# Fitting an antibody Fv to a bacterial DUF1768 protein

This site on a bacterial DUF1768 domain-containing protein poses a mixed chemical problem. Exposed leucines and prolines lie among charged and polar side chains, spread over helices, loops and a little strand. A binder has to cover the nonpolar patches without burying polar groups that lack partners.

Target sequence: MGTIYFYKVNEDYGCFSNFSPHPFVLDGKRWPTSEHYFQAQKFFPTTPEYAEQIRLTLSPMKAANMGRSRKHPIRSDWEEQKDIVMKKAVLAKFQTHKDIRDTLISTGESILVEKTTSDFYWGCGRDGTGLNKLGLILMEIRANLK

Starting Fv: VH: QVQLQHSGGGLEQPGGSLRISCAASGFTFRIYDMSWVRQAPGKGLQWVSTILTIDGETHYADSVRGRFTVSRDTSKNMVYLQMNSLRVEDTALYYCVKEGFGLDFWGQGTLVTVSS VL: DIQMTQSPATLSVSPGETVTLSCRASQSISSALAWYRHKAGQAPMILVSGASTRASGAPARFSGSGYGTEFTLTITSLQSEDFAVYYCLQDNYNTVTFGQGTKVEVK

Modelled complex:
């Protein structure tokens, strides 16, 4: 119908953010947020103890910071896998929680856009030219959940 | 079963030093960060320090930074808190705490008393 | 440093009542909040992690909510072991901060 922008967890449609506190089980383990899963998967094949430390942190902001650290090597195939990893995490999150699943479905045919300033891959970026990959993933999942 | 066994508490004078210890068992010690939390008489809980597992990074509350040193010995499953330049306000029950999703398992604590 | 402010300081209630405890952070801590019950003479027990996830082993009557700066713990059908001091904790930054505590006592 129109365009829905989302960004902060405590605003309308904030449950679409990877920081939203909607835990899920994936790969036999509990994940506090989709951000935790996404960041931890950077390190699983090479530094599994660091991946576990990311999973166990309470804060999605800490998880994101730990995932950006280069003290530990990331998996060599990360650039090929990151969209698959994000989609897997977001799907598990929305399959687990009925209330946010209903919210996602209620957006109907609206375009979903992560309103970011500096992230041009996952969101729209400052000038709106970003790839909005998270929004695309959410819309794909919305279509499959109906 | 998870166990955190305390040792090393006691009485010390202001300006003195004391080391307290925590022996861990019943979990894979090298995976989990370890914290110290204290409670002064009549007061609430106060975080003191954390030692991270993989990088060995340490963090301290402002009130103890520069005076206390947290360390671990992974081969012995031990956590230590070296307390130097002790002050009367450091008098407290000191807990060793395992950090999973939050500070999820606590020892019974050891009492440190600082008085002249 | 992040300051955590709990309210009320003391709550007098009867067994079986439902209570709500509040915790406010001086700046956003996103969902990096945990709740603890502390009975005198015992070690603290974690009740909720990640603002809203009940901890393993915590009774079902405990639930948490909130995000950012304002958080609540709800205890339904208060039991005798629930007369204790409750603490919130933030762990969003390099330092960890407890609130000053809310004492829940029998009326």
């Amino acid at each position: 119908m129109g365009t829905i922008y989302f960004y902060k967890v405590n605003e309308d449609y904030g449950c679409f953010s990877n920081f939203s506190p909607h835990p899920f089980v994936l790969d036999g383990k509990r994940w506090p947020t989709s951000e935790h899963y996404f960041q931890a998967q950077k390190f699983f094949p090479t530094t599994p103890e660091y991946a576990e430390q990311i999973r166990l942190t309470l804060s999605p902001m800490k998880a994101a910071n730990m995932g950006r650290s280069r003290k530990h090597p990331i998996r060599s195939d990360w650039e090929e896998q990151k969209d698959i990893v994000m989609k897997k995490a977001v799907l598990a999150k929305f399959q687990t929680h009925k209330d946010i699943r209903d919210t996602l479905i209620s957006t109907g045919e609206s375009i979903l856009v992560e309103k970011t300033t500096s992230d041009f891959y996952w969101g729209c970026g400052r000038d709106g030219t970003g790839l909005n990959k998270l929004g695309l993933i959410l819309m794909e999942i919305r279509a499959n959940l109906k | 079963q998870v166990q955190l066994q305390h040792s090393g508490g006691g009485l010390e004078q202001p300006g003195g030093s004391l080391r307290i210890s925590c022996a861990a068992s019943g979990f894979t010690f090298r995976i989990y960060d370890m914290s110290w939390v204290r409670q002064a008489p009549g007061k609430g809980l106060q975080w003191v320090s954390t030692i991270l597992t993989i990088d060995g990074e340490t963090h301290y509350a402002d009130s103890v930074r520069g005076r206390f040193t947290v360390s671990r010995d992974t081969s012995k499953n031990m956590v230590y808190l070296q307390m130097n330049s002790l002050r009367v306000e450091d008098t407290a029950l000191y807990y060793c705490v395992k950090e999973g999703f939050g500070l999820d398992f606590w020892g019974q604590g050891t009492l440190v008393t600082v008085s002249s | 440093d992040i300051q955590m402010t709990q309210s009320p300081a003391t709550l007098s209630v009867s067994p079986g009542e439902t209570v709500t405890l509040s915790c406010r952070a001086s700046q956003s801590i996103s969902s990096a909040l945990a709740w603890y019950r502390h009975k005198a003479g015992q070690a603290p027990m974690i009740l909720v992690s990640g603002a809203s996830t009940r901890a393993s082993g915590a009774p079902a009557r405990f639930s948490g909510s909130g995000y950012g700066t304002e958080f609540t713990l709800t205890i339904t059908s208060l039991q005798s072991e629930d007369f204790a001091v409750y603490y919130c904790l933030q762990d969003n930054y390099n330092t960890v901060t407890f609130g000053q505590g809310t004492k829940v006592e029998v009326k």

All structures and binding outcomes here are computed predictions, not measurements. Binder residues carry a VH or VL label, and numbering runs sequentially along each chain. The starting Fv is the current lead until a variant displaces it.

## Step 1: VH Thr53 to Ile, VH Asp55 to Pro, VL Tyr93 to Ile

Predicted affinity falls sharply. In the current lead, VH Thr53 grazes target Gln53, VH Asp55 hydrogen-bonds to target His72, and VL Tyr93 rests against target Met61. Proline cannot replace the carboxylate and may distort CDR-H2, while isoleucine lacks tyrosine's flat face. These are only inferences, since the variant cannot be placed reliably.

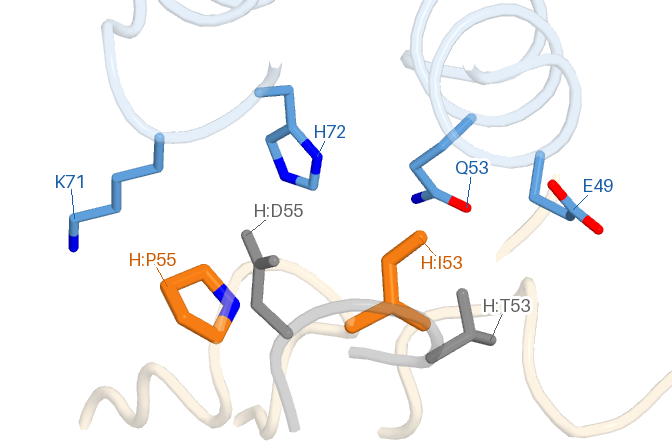
VH Thr53 to Ile and VH Asp55 to Pro near target Gln53 and His72, with old side chains gray, new ones orange and target residues blue. Dashes in these pictures mark polar contacts in a single prediction; only those that persist from model to model count as bonds in the text.

## Step 2: VH Asp33 to Thr, VL Gly50 to Val

This pair is predicted to impair binding. VH Thr33 brushes target Gln53, where the aspartate had no steady partner. VL Val50 in CDR-L2 packs against target Pro21 and Pro60, but VL Ser31 loses target Pro21 and VL Ala32 loses target Leu58. The added bulk may displace its neighbours, outweighing new contacts such as a salt bridge from VH Glu99 to target Lys62.

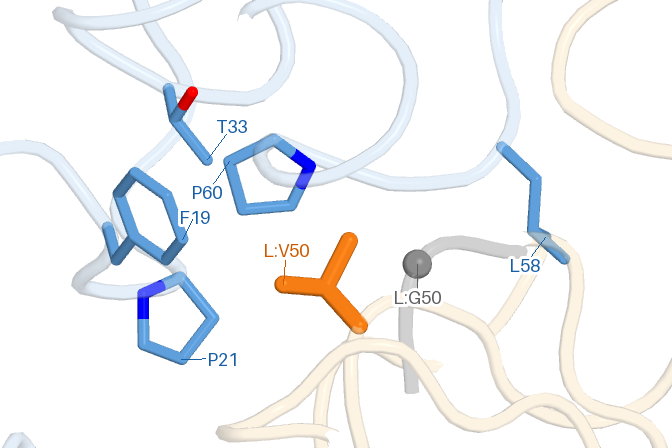
VL Gly50 to Val beside target Pro21, Leu58 and Pro60.

## Step 3: VH Asp55 to Glu, VL Ser31 to Arg, VL Leu33 to Ile

Predicted affinity falls steeply, and no dependable pose emerges. The substitutions lengthen the acid bonded to target His72, put a long cation against target Pro21, and reshape a CDR-L1 residue that skims target Leu58. Crowding is plausible, but the culprit is unclear.

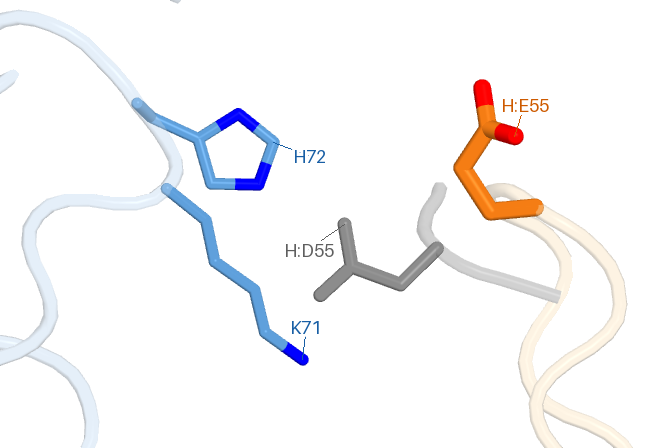
VH Asp55 to Glu, overlaid on the earlier pose, near target Lys71 and His72.

## Step 4: VH Thr53 to Ala, VH Phe101 to Leu, VL Asp91 to Leu

Together these are predicted to impair binding severely. In the current lead, VH Phe101 in CDR-H3 lies against target Arg30, Pro32, Arg55 and Leu56, and VL Asp91 forms a salt bridge with target Lys62. The variant gives up both ring and charge, and its placement is uncertain.

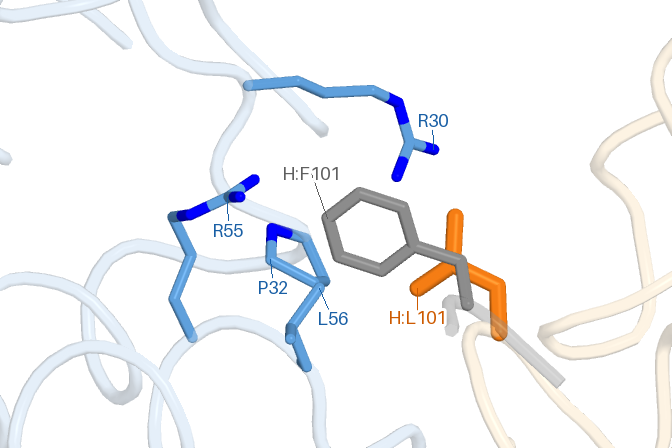
VH Phe101 to Leu among target Arg30, Pro32, Arg55 and Leu56.

## Step 5: VH Ile31 to Leu, VH Phe101 to Val

The result is a large fall in predicted affinity, with no trustworthy pose. VH Ile31 only skims target Glu52 and Leu56, so the lost ring is the likelier cause: valine is probably too short to span its patch.

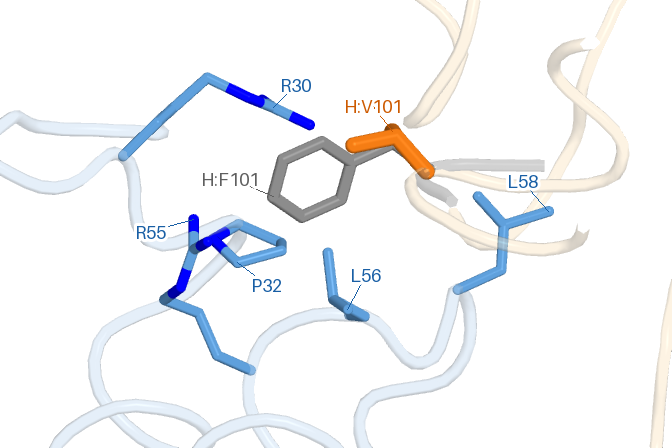
VH Phe101 to Val, overlaid on the earlier pose, near target Pro32, Arg55 and Leu56.

## Step 6: VH Phe101 to Tyr, VL Ala32 to Asn

Predicted affinity again falls sharply. Tyrosine keeps the ring but adds a hydroxyl, and asparagine puts an amide where VL Ala32 fits against target Leu58 and Ser59. Either could bury an unpaired polar group, though there is no reliable complex to inspect.

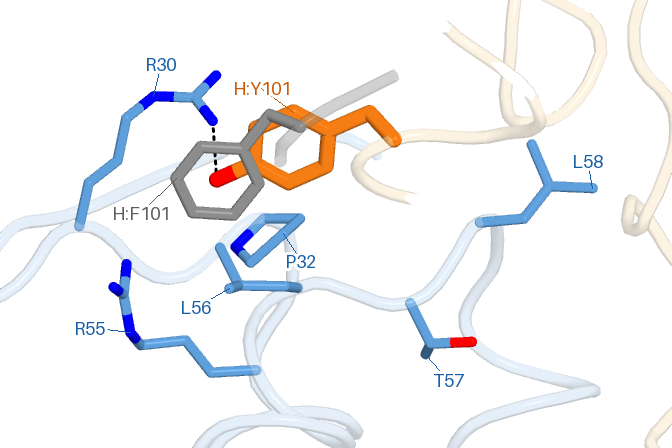
VH Phe101 to Tyr near target Arg30, Pro32, Arg55 and Leu56.

## Step 7: VH Phe101 to Lys, VL Gly50 to Asn

These substitutions are predicted to impair binding greatly and leave the pose unresolved. A flexible cation replaces the ring, and an amide replaces the glycine beside target Pro21 and Leu58. Both probably suit these nonpolar surroundings poorly. The starting Fv remains the current lead.

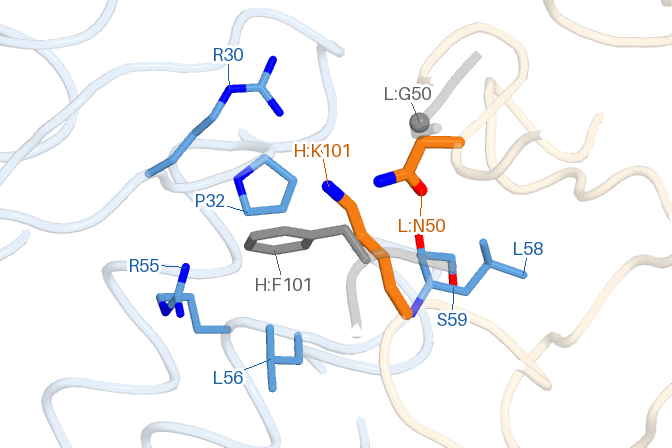
VH Phe101 to Lys and VL Gly50 to Asn near target Pro32, Leu56 and Leu58.

## Step 8: VH Ile54 to Leu, VL Thr53 to Met

Predicted affinity rises, and both substitutions enter the current lead. VH Leu54 keeps the contact with target Tyr50 and adds target Gln53 and His72. Where VL Thr53 hardly reached the surface, flexible methionine lies across target Pro23, Arg30 and Pro32.

Nearby, VL Ser52 now hydrogen-bonds to the backbone of target Pro21, and the VL Arg54 backbone bonds to target Arg30. CDR-L2 seems better seated, although either substitution could drive the gain.

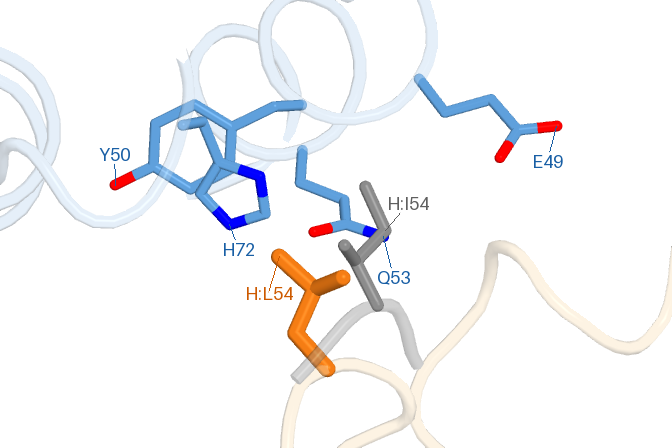
VH Ile54 to Leu beside target Tyr50, Gln53 and His72.

## Step 9: VH Asp55 to Ala, VH Phe101 to Leu, VL Ser56 to Arg

Predicted affinity falls far below that of the current lead. Alanine removes the salt bridge that VH Asp55 now makes with target Lys71. VH Leu101 retains target Pro32 and Leu56, gaining a backbone hydrogen bond to the latter, but loses target Arg30 and Arg55. VL Arg56, like the serine, merely brushes target Arg30.

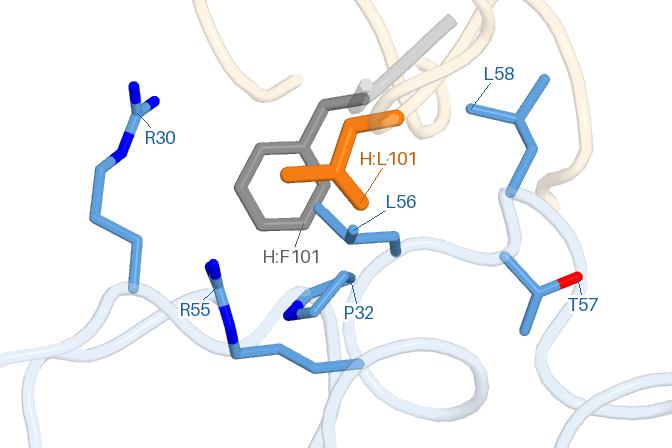
VH Phe101 to Leu facing target Arg30, Pro32, Arg55 and Leu56.

## Step 10: VH Asp33 to Asn, VL Ser52 to Arg, VL Tyr93 to Trp

This set is predicted to improve binding and is carried forward. VH Asn33 hydrogen-bonds to target Gln53, which the aspartate did not. VL Arg52 keeps the bond to the target Pro21 backbone and adds packing there. VL Trp93 in CDR-L3 preserves its backbone bond to target Lys62 while spreading its larger ring over target Met61, Lys62 and Asn65.

VL Asp91 loses its salt bridge and backbone bond to target Lys62, a cost the combined gains apparently cover.

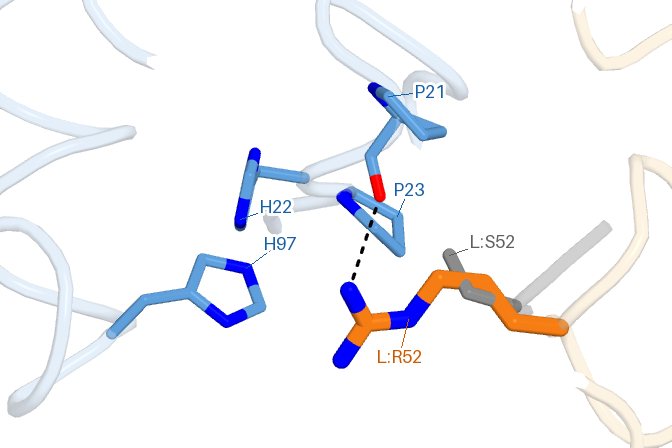
VL Ser52 to Arg alongside target Pro21, His22 and Pro23.

## Step 11: VH Arg30 to Phe, VL Gly50 to Leu

Here predicted affinity falls heavily. VH Phe30 still touches target Glu49 but cannot form arginine's salt bridge. VL Leu50 reaches target Pro21 and Pro32, while VL Arg52 loses its bond to the former and VL Met53 its packing against the latter. As with valine, bulk here seems to compete with neighbours.

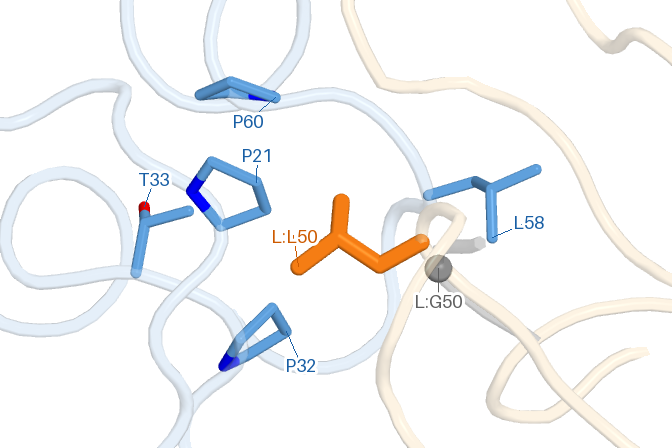
VL Gly50 to Leu near target Pro21, Pro32 and Leu58.

## Step 12: VH Asp55 to Glu, VH Gly102 to Asn, VL Ser49 to Ala

The combination is predicted to impair binding severely. VH Glu55 gains a salt bridge to target Lys71, VH Asn102 loses glycine's faint contact with target Leu58, and VL Ala49 grazes that leucine as serine did. VL Trp93 stops packing against target Lys62. These modest shifts do not explain so large a drop.

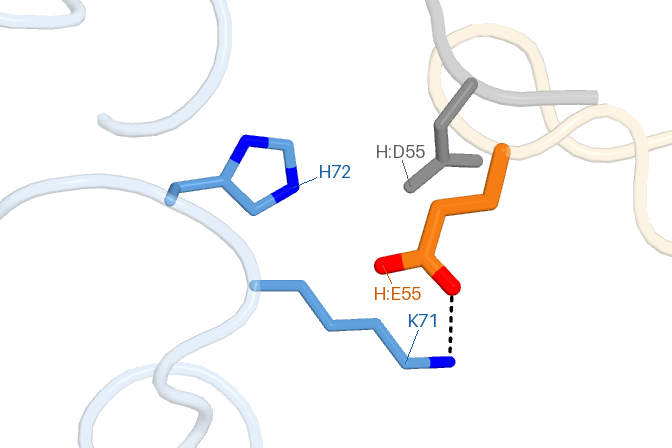
VH Asp55 to Glu beside target Lys71 and His72.

## Step 13: VH Ile31 to Lys, VH Phe101 to Ala

Predicted affinity falls. VH Lys31 keeps the backbone bond to target Gln53 but loses packing with target Glu52 and forms no salt bridge. VH Ala101 only skims target Leu56 and Leu58, vacating the ring's patch. The contacts leave unclear why this costs less than earlier replacements of the ring.

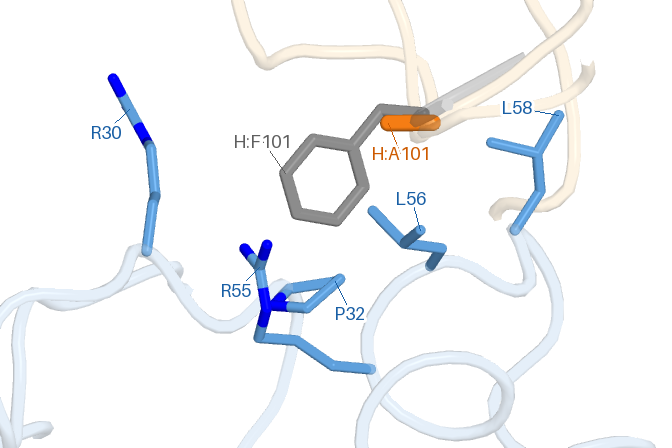
VH Phe101 to Ala opposite target Pro32, Leu56 and Leu58.

## Step 14: VH Asp55 to Gly, VL Gly50 to His, VL Asp91 to Glu

A steep fall in predicted affinity leaves the current lead unchanged. VL His50 meets target Pro32 and Leu58 and bonds to the target Thr57 backbone, and VL Glu91 also reaches target Leu58. However, VH Gly55 has no steady contact, VH Ile31 leaves target Glu52, and VL Asn92 loses its hydrogen bond to target Ser59. The new contacts may come at the expense of overall fit.

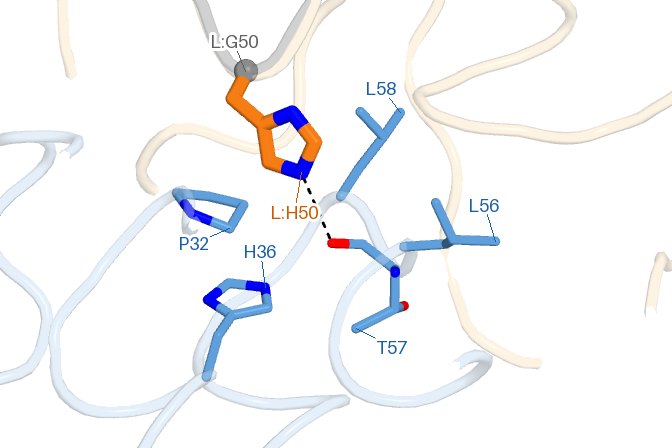
VL Gly50 to His among target Pro32, Thr57 and Leu58.

## Step 15: VL Ser30 to Thr, VL Asn92 to Gln

The pair is predicted to improve binding, and both are kept. VL Ser30 only brushed the target, whereas threonine hydrogen-bonds to target Ser59 and packs against target Pro60 and Met61, plausibly helped by its extra methyl. VL Gln92 still bonds to target Ser59, though the backbone bond there goes. In the framework, VL Ser49 settles against target Leu58 and the VL Tyr67 backbone bonds to target Asn10.

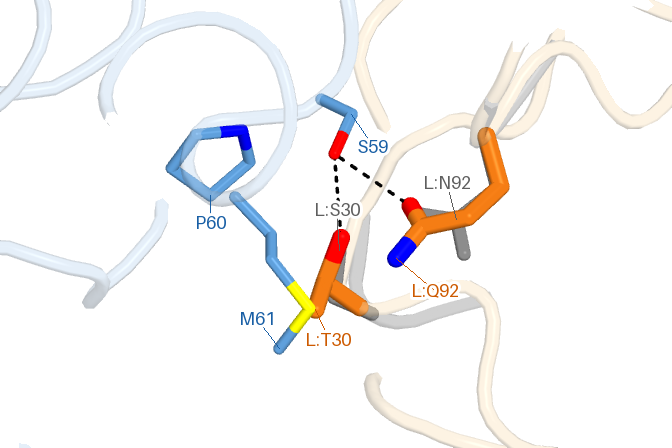
VL Ser30 to Thr and VL Asn92 to Gln beside target Ser59, Pro60 and Met61.

## The resulting Fv and what the target wants

The best design combines steps 8, 10 and 15. Its predicted affinity is far above the start's, and its interface is modelled confidently.

Final Fv: VH: QVQLQHSGGGLEQPGGSLRISCAASGFTFRIYNMSWVRQAPGKGLQWVSTILTLDGETHYADSVRGRFTVSRDTSKNMVYLQMNSLRVEDTALYYCVKEGFGLDFWGQGTLVTVSS VL: DIQMTQSPATLSVSPGETVTLSCRASQSITSALAWYRHKAGQAPMILVSGARMRASGAPARFSGSGYGTEFTLTITSLQSEDFAVYYCLQDQWNTVTFGQGTKVEVK

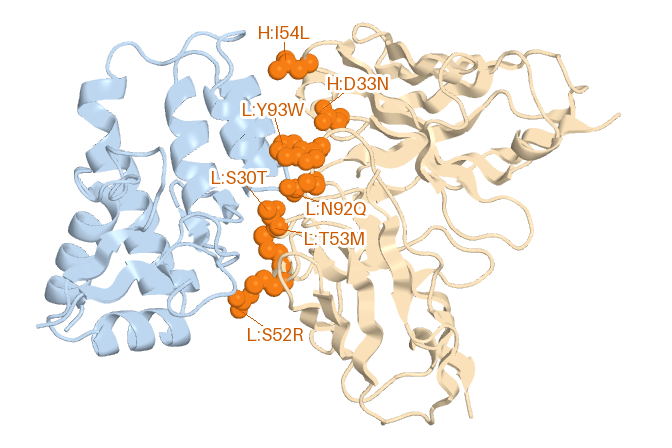
The final complex, with the target pale blue, the binder pale orange and side chains that differ from the start as orange spheres.

No substitution is tested alone, so individual preferences are inferences. In VH, the predictions favor Phe101 on the patch around target Pro32 and Leu56, VH Arg30 paired with target Glu49, and a neutral amide at VH 33 and leucine at VH 54 beside target Gln53.

In VL, they favor long side chains, VL Arg52 and VL Met53, along target Pro21, Pro23 and Pro32. They also favor a broad aromatic at VL 93 over target Met61 and Lys62, and hydrogen-bonding partners for target Ser59 at VL 30 and VL 92.

The predictions disfavor replacing VH Phe101, adding a side chain at VL Gly50, or changing VH Asp55, even to glutamate. Every variant carrying such a substitution has lower predicted affinity, including those that gain contacts, so judge a new contact together with what its neighbours lose.